Reading a minibinder's interface with a cysteine hydrolase

The target, a cysteine hydrolase from Enterobacterales: MNTKTIRTMSGAAATPSLNAKETAVIVVDIQYEYYAHDGETQPKMVIPDGMAVLNNSKKIVEFARKNHMPVFFVGHVGPADGPLFQEGGRNSAFHDDLLPNEGEAVIMKATPSSFVGTDLDAQLKAAGIKQLIVIGLMSHMCISSTARDAVPLGYAVLIPDDATATRDLESWDGSVVDHKTLHRSALSGVADVFAEITLTDRLLKMPVTA

The starting binder: SLKRRIRRLRRELRRAKREIRRLARELKESGPNSPEIAEELRKASQEYYKIFRQLWKAKKALENQ

The predicted pose of the binder on its target:
């Protein structure tokens, strides 16, 4: 049985370096709906590995800023009276420990993909971006859908495994898929055609060209 | 009052969203070499998020009264 990805069978090689002028970091949905906090409206989807994702995302964003790669912050926003990511509420705010700098774009979305109904593609194209480093939450949902939309739009995608995570999720038969299994399965599925999977530490050691 | 501030911030937020959509449309129509429009769009997106945070903080302050 062949267990190689379709990308590998089609001749894709590991990305050797990052071109700073053509690479952007996309920070997806690192928001308080996924993190415990002391506010009155409690988050509904606390991510068990969420702090590890936050810490690794901070490292990647610092790396990008040091190397003059643009960083795009993407947030999910639902209706103000809806069940999740309420507009104007704490749970749709970005985590305080990782905020956009002045000059970094903020894209607010209402669906899983960062590209659907947003100006993200237009902004990336205007900036000459051809490669995306996609980090954040959740592996099986917004990370997966963003990567799957990015490739038909012409982008190469890198995903650091340890800068993404998810939560336990009920299956069709009433059983629970634990978050580590769901995470690995989601990224393996994306890796088959859409993305190269790496690790934060490997990414931070990659050569950066101007 | 906080209630009046929240209503004002909601109106400002809607206007900021419309400006982002207008600029995004303008960027698509102008083609790939429109750095001025792209910069305006980046500024508009940051203004939207600034208003968003002010609204969240105002709503939180009202809850604590």
């Amino acid at each position: 049985m062949n267990t190689k990805t379709i990308r590998t069978m089609s001749g894709a090689a590991a990305t050797p370096s990052l071109n700073a002028k053509e690479t952007a970091v996309i920070v997806v949905d690192i928001q308080y709906e996924y993190y415990a906090h002391d506010g009155e409206t409690q988050p509904k989807m606390v991510i068990p590995d969420g702090m590890a994702v936050l810490n690794n995302s901070k490292k990647i964003v610092e790396f990008a800023r040091k190397n003059h790669m643009p960083v795009f912050f993407v947030g999910h926003v639902g209706p103000a009276d809806g069940p999740l990511f309420q507009e104007g509420g704490r749970n749709s705010a970005f985590h305080d420990d990782l905020l956009p700098n002045e000059g970094e774009a903020v894209i607010m979305k209402a669906t899983p993909s960062s590209f659907v109904g947003t100006d993200l593609d237009a902004q990336l194209k205007a900036a000459g971006i051809k490669q995306l480093i996609v980090i954040g939450l959740m592996s099986h949902m917004c990370i997966s859908s963003t990567a799957r939309d990015a490739v038909p739009l012409g982008y190469a995608v890198l995903i650091p495994d340890d800068a993404t995570a998810t939560r336990d999720l009920e299956s069709w038969d009433g059983s629970v898929v634990d978050h580590k299994t769901l995470h690995r399965s989601a990224l393996s599925g994306v890796a088959d055609v859409f993305a190269e999977i790496t690790l934060t530490d490997r990414l931070l050691k990659m050569p950066v060209t101007a | 009052s906080l209630k009046r501030r929240i209503r004002r911030l909601r109106r400002e937020l809607r206007r900021a969203k419309r400006e982002i959509r207008r600029l995004a449309r303008e960027l698509k129509e102008s083609g790939p070499n429109s750095p001025e429009i792209a910069e305006e769009l980046r500024k508009a997106s940051q203004e939207y998020y600034k208003i968003f945070r002010q609204l969240w903080k105002a709503k939180k302050a009202l809850e604590n009264q």

The site spans the target's E87 to D96 stretch, neighboring residues N101 to M108, and a helix bearing D119, A122 and Q123. The binder's second helix makes most of the contacts, assisted by its first. Every structure here, and every gain, loss or tie, is computed rather than measured. Each round alters the template, the best design so far.

Round 1. Binder L27, in the first helix, rests on target A122; K59, in the second, grazes target E87 to G89. Should L27Y+K59R go forward into affinity maturation?

Result: No; predicted binding suffers, and the template stays. The variant cannot be placed reliably on the target. Tyrosine may be too bulky beside A122, but either replacement could be responsible.

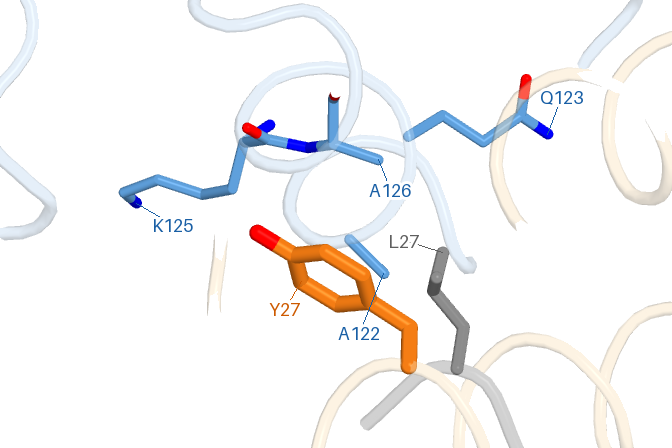
L27Y near target A122, Q123, K125 and A126, with the old side chain gray, the new one orange and target residues blue. Dashes in these pictures mark polar contacts in a single prediction; some don't hold up in repeat predictions, and the text doesn't count them.

Round 2. In the first helix, binder I20 skims target D119 and A24 lies against it. Will the target be bound less tightly after I20V+A24G?

Result: No, more tightly in the prediction, and both replacements enter the template. Each smaller residue only brushes D119. Trimming may ease crowding near that charged side chain, though neither replacement can be credited alone.

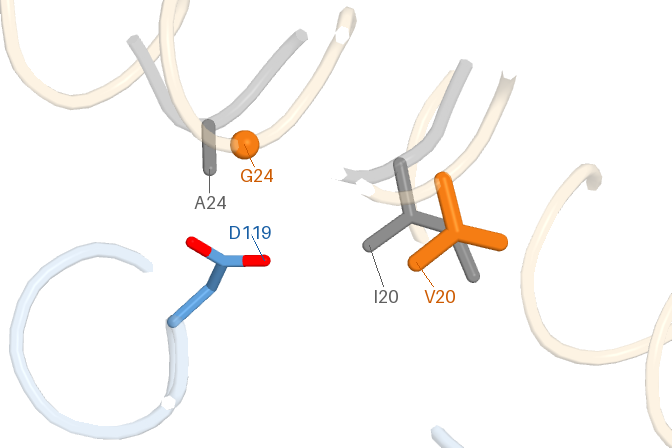
I20V+A24G beside target D119.

Round 3. Binder W56, late in the second helix, lies on target G89 and R90. Does binding survive W56M intact?

Result: Yes, and it is predicted to improve, so M56 is kept. The slimmer, flexible methionine touches the same residues, leaving the gain unexplained by contacts.

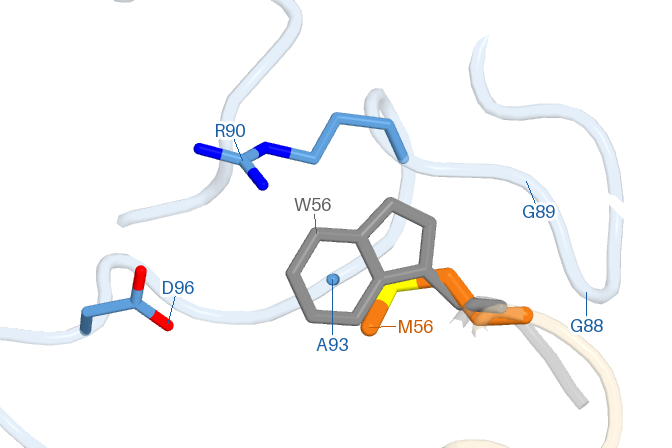
W56M with target G88, G89, R90, A93 and D96.

Round 4. One turn along, binder K60 sits near target R90, also positive. Can you tell whether K60E improves affinity?

Result: Yes, predicted affinity rises sharply, and E60 joins the template. It forms a salt bridge with R90, while binder Q46 gains packing on target E102. Turning repulsion into attraction is the likely cause.

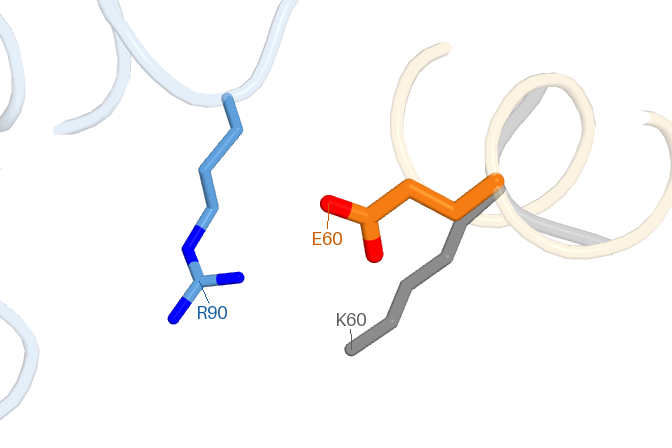
K60E beside target R90.

Round 5. Binder Y48, midway along the second helix, hydrogen-bonds to target E87 and packs against M108. Would Y48K bind any differently from the template?

Result: Yes, far more weakly as modelled, so Y48 stays. Lysine loses the hydrogen bond and scarcely reaches M108. Binder K59 gains contacts, but K28, S45 and Q46 lose packing. A positive charge near E87 apparently cannot replace a ring that both packs and positions a hydroxyl.

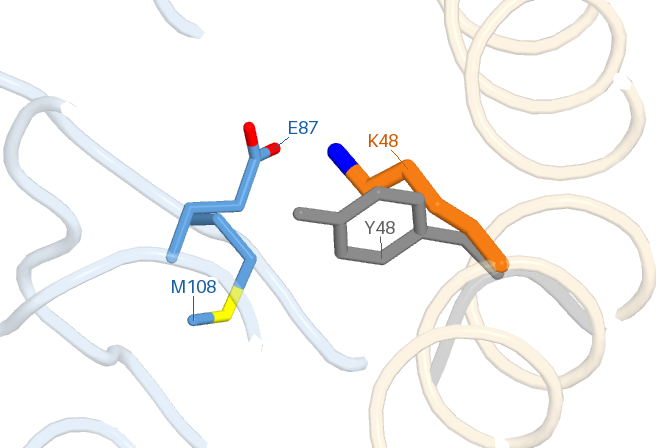
Y48K with target E87 and M108.

Round 6. In the second helix, binder E39 has no lasting target contact, while F52 covers target E87, G88, S92 and A93. Should E39K+F52M go forward?

Result: It is optional; predicted binding seems unaffected, and the template is retained. K39 stays off the target, and M52 settles on V77 and E87. Binder R42 and M56 gain hydrogen bonds to target backbone while Q46 and Y49 lose some packing, so the changes may cancel.

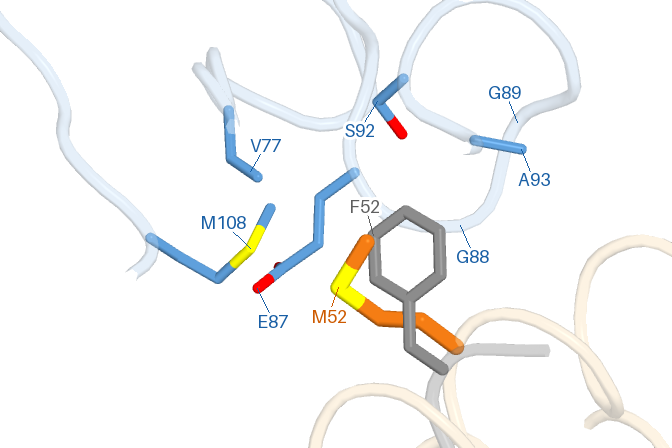
F52M among target V77, E87, G88, G89, S92, A93 and M108.

Round 7. Binder E60 pairs with target R90. Will the target be held less tightly after E60R?

Result: Yes, less tightly by prediction, so E60 remains. Arginine packs against R90 but brings like charges together again, which probably outweighs that packing and a new hydrogen bond from binder E63 to the backbone of target E40.

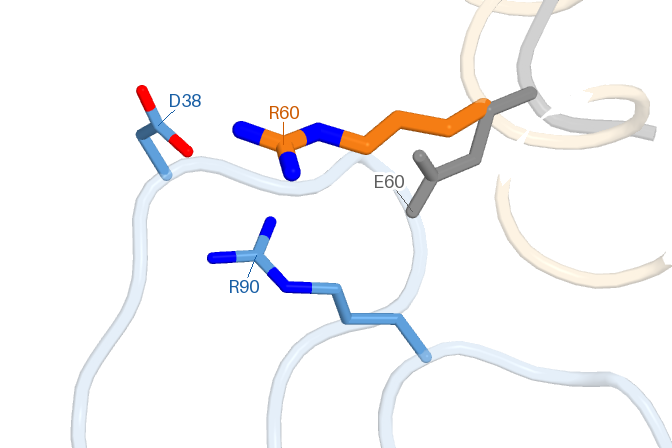
E60R with target D38 and R90.

Round 8. Binder L41, early in the second helix, nestles against target D119 and Q123. Does binding come through L41F intact?

Result: No, modelled binding weakens greatly, and leucine stays. Phenylalanine additionally reaches target I107, but binder K28 and P32 lose their packing on target D119 and K125. The ring may wedge this end of the binder away.

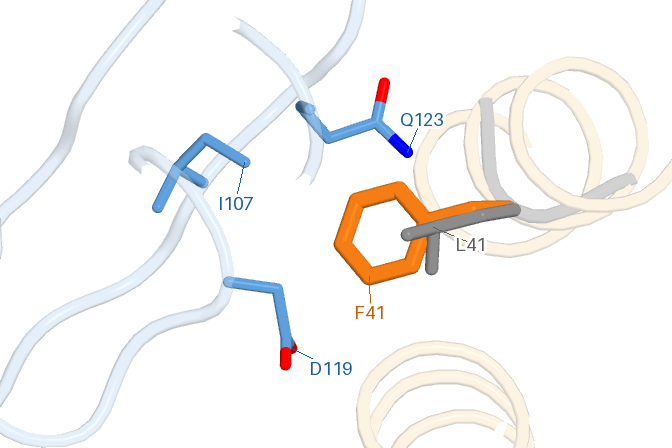
L41F with target I107, D119 and Q123.

Round 9. Consider again the salt bridge from binder E60 to target R90. Would you say E60Y improves affinity?

Result: No, computed affinity drops steeply, and E60 is kept. Tyrosine gives up the bridge and merely grazes target G39, while binder K28 loses packing on target D119. Avoiding a positive charge seems insufficient here; the negative charge itself appears to matter.

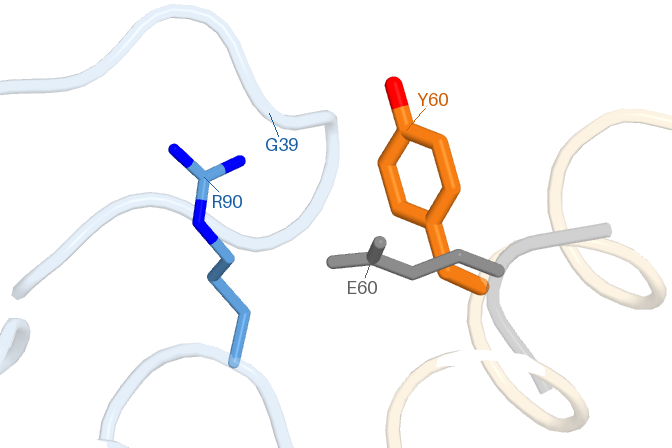
E60Y with target G39 and R90.

Round 10. Binder M56 now lies along target G88, G89 and R90. Would the reversal M56W make any difference to binding?

Result: No, essentially none is predicted, so M56 stays. Tryptophan packs on G89, R90 and A93, and its backbone hydrogen-bonds to that of G88. Methionine's earlier advantage does not recur with E60 present, so it may depend on context.

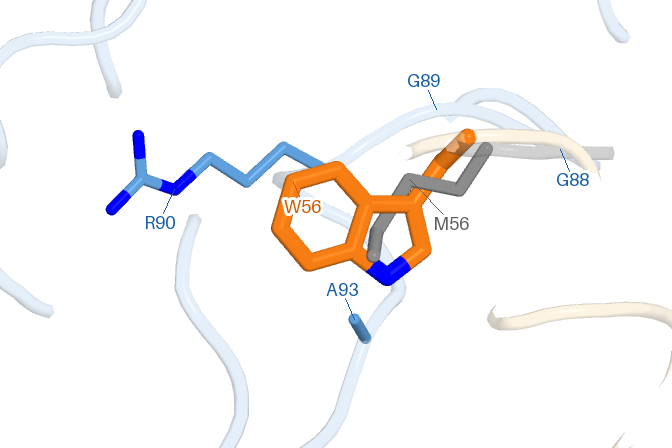
M56W with target G88, G89, R90 and A93.

Round 11. Binder L41 leans on target D119 and Q123; a turn away, S45 touches target V106 and hydrogen-bonds to its backbone. Should L41K+S45V be taken forward?

Result: No; the pair seems to undermine predicted binding severely and is discarded. No dependable bound arrangement emerges. Lysine could bury a charge and branched valine could crowd V106, but their effects cannot be separated.

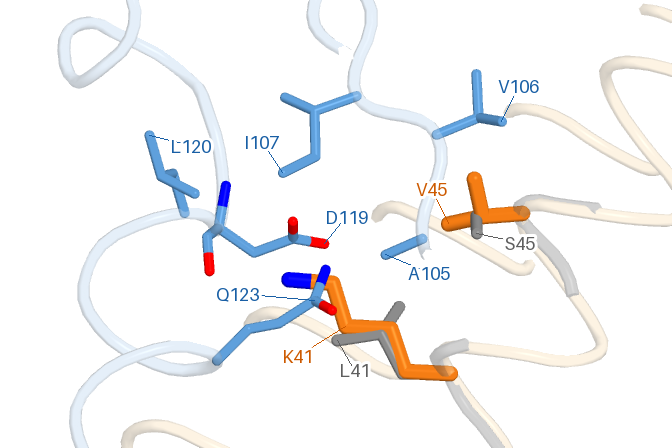
L41K+S45V, overlaid on the template's pose, with target A105, V106, I107, D119, L120 and Q123.

Round 12. Binder S45 still bonds to the backbone of target V106, and F52 covers target E87, G88, S92 and A93. Will the grip be looser after S45G+F52M?

Result: No, it is predicted to tighten, and both replacements are adopted. G45 hardly touches V106, and M52 meets V77 and E87. Binder Q46 gains packing on target V106 and a hydrogen bond to E102's backbone, and R42 packs on target E104, though K28 and Y49 lose some packing. Glycine may let the helix sit closer. F52M was neutral alongside E39K, but neither replacement has been tested alone.

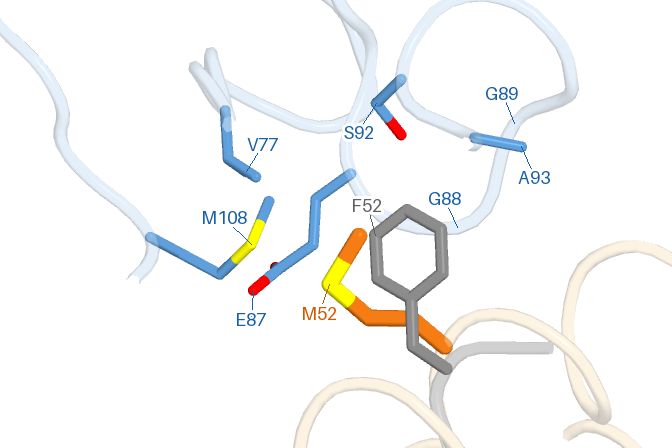
F52M with target V77, E87, G88, G89, S92, A93 and M108.

Round 13. Binder K28, in the first helix, forms a salt bridge with target D119. Binder Q46 hydrogen-bonds to the backbone of target N101, E102 and E104 and packs on E102 and V106. Does binding survive K28V+Q46K intact?

Result: No, it weakens in the model, and the template stands. V28 leaves the target; K46 keeps the hydrogen bonds but loses V106. Either loss could contribute.

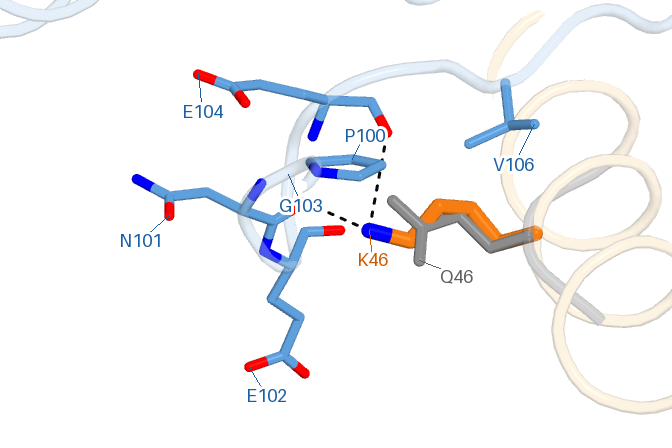
Q46K with target P100, N101, E102, G103, E104 and V106.

Round 14. Binder K28 pairs with target D119. Can you tell whether K28R raises affinity?

Result: No, predicted affinity is steady, and K28 remains. Arginine makes the same salt bridge, suggesting that either positive side chain serves.

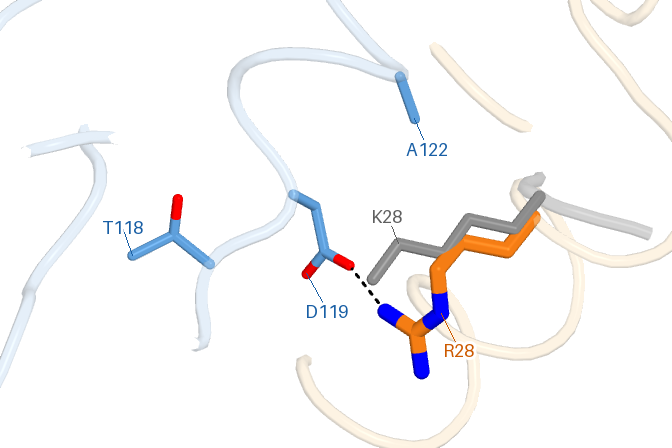
K28R with target T118, D119 and A122.

Round 15. Binder L13, in the first helix, rests against target E87. Would L13K bind any differently?

Result: No, modelled binding is about the same, so L13 stays. Lysine keeps the packing and adds a salt bridge to E87. That target residue already pairs with binder K17, so another partner may add little.

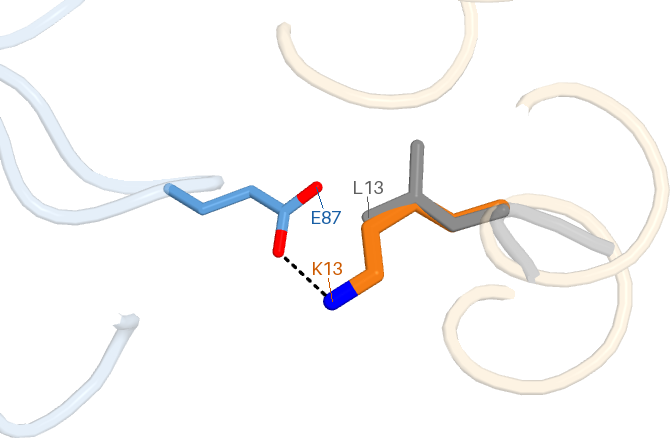
L13K beside target E87.

Round 16. Binder E19, also in the first helix, makes no consistent target contact. Should E19D go forward?

Result: It is optional; predicted binding seems unchanged, and E19 is retained. Aspartate likewise stays clear of the target. Binder K28 loses its bridge to target D119, hinting that this pairing is dispensable.

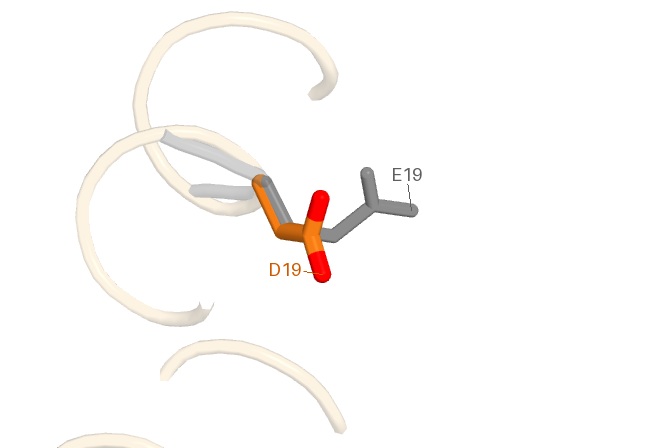
E19D, with no target residue near enough to draw.

The best design is the template from round 12, carrying I20V+A24G+W56M+K60E+S45G+F52M. It is predicted to bind far better than the start, with a confidently modelled interface.

Its sequence: SLKRRIRRLRRELRRAKREVRRLGRELKESGPNSPEIAEELRKAGQEYYKIMRQLMKAKEALENQ

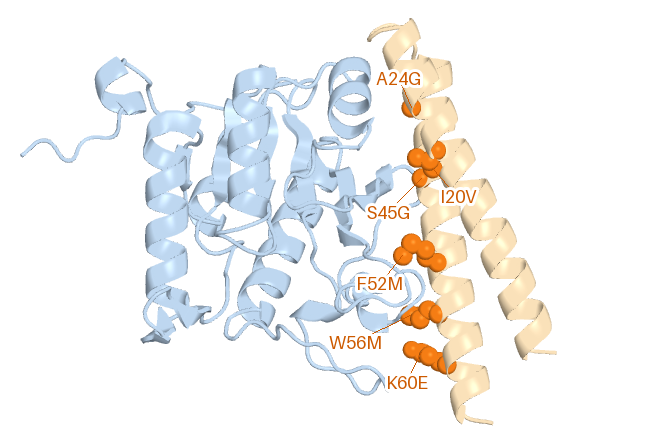
The whole final complex, with the target pale blue, the binder pale orange and side chains that differ from the start as orange spheres.

What does this target want? The predictions favor glutamate at binder position 60 facing target R90, tyrosine at 48 bridging target E87 and M108, and leucine at 41 against target D119 and Q123. Methionine or tryptophan suits binder 56, and lysine or arginine suits 28. Small residues at binder 20, 24 and 45, methionine at 52, and retaining L27 and Q46 are supported only by paired replacements.

Binder K17, R42, Y49 and R53 also carry the modelled interface, meeting target E87, E102 to A105, F94 and D96 respectively, though none was varied. The predictions argue against a positive charge or tyrosine at binder 60, lysine at 48 and phenylalanine at 41, and against the pairs L27Y+K59R, L41K+S45V and K28V+Q46K.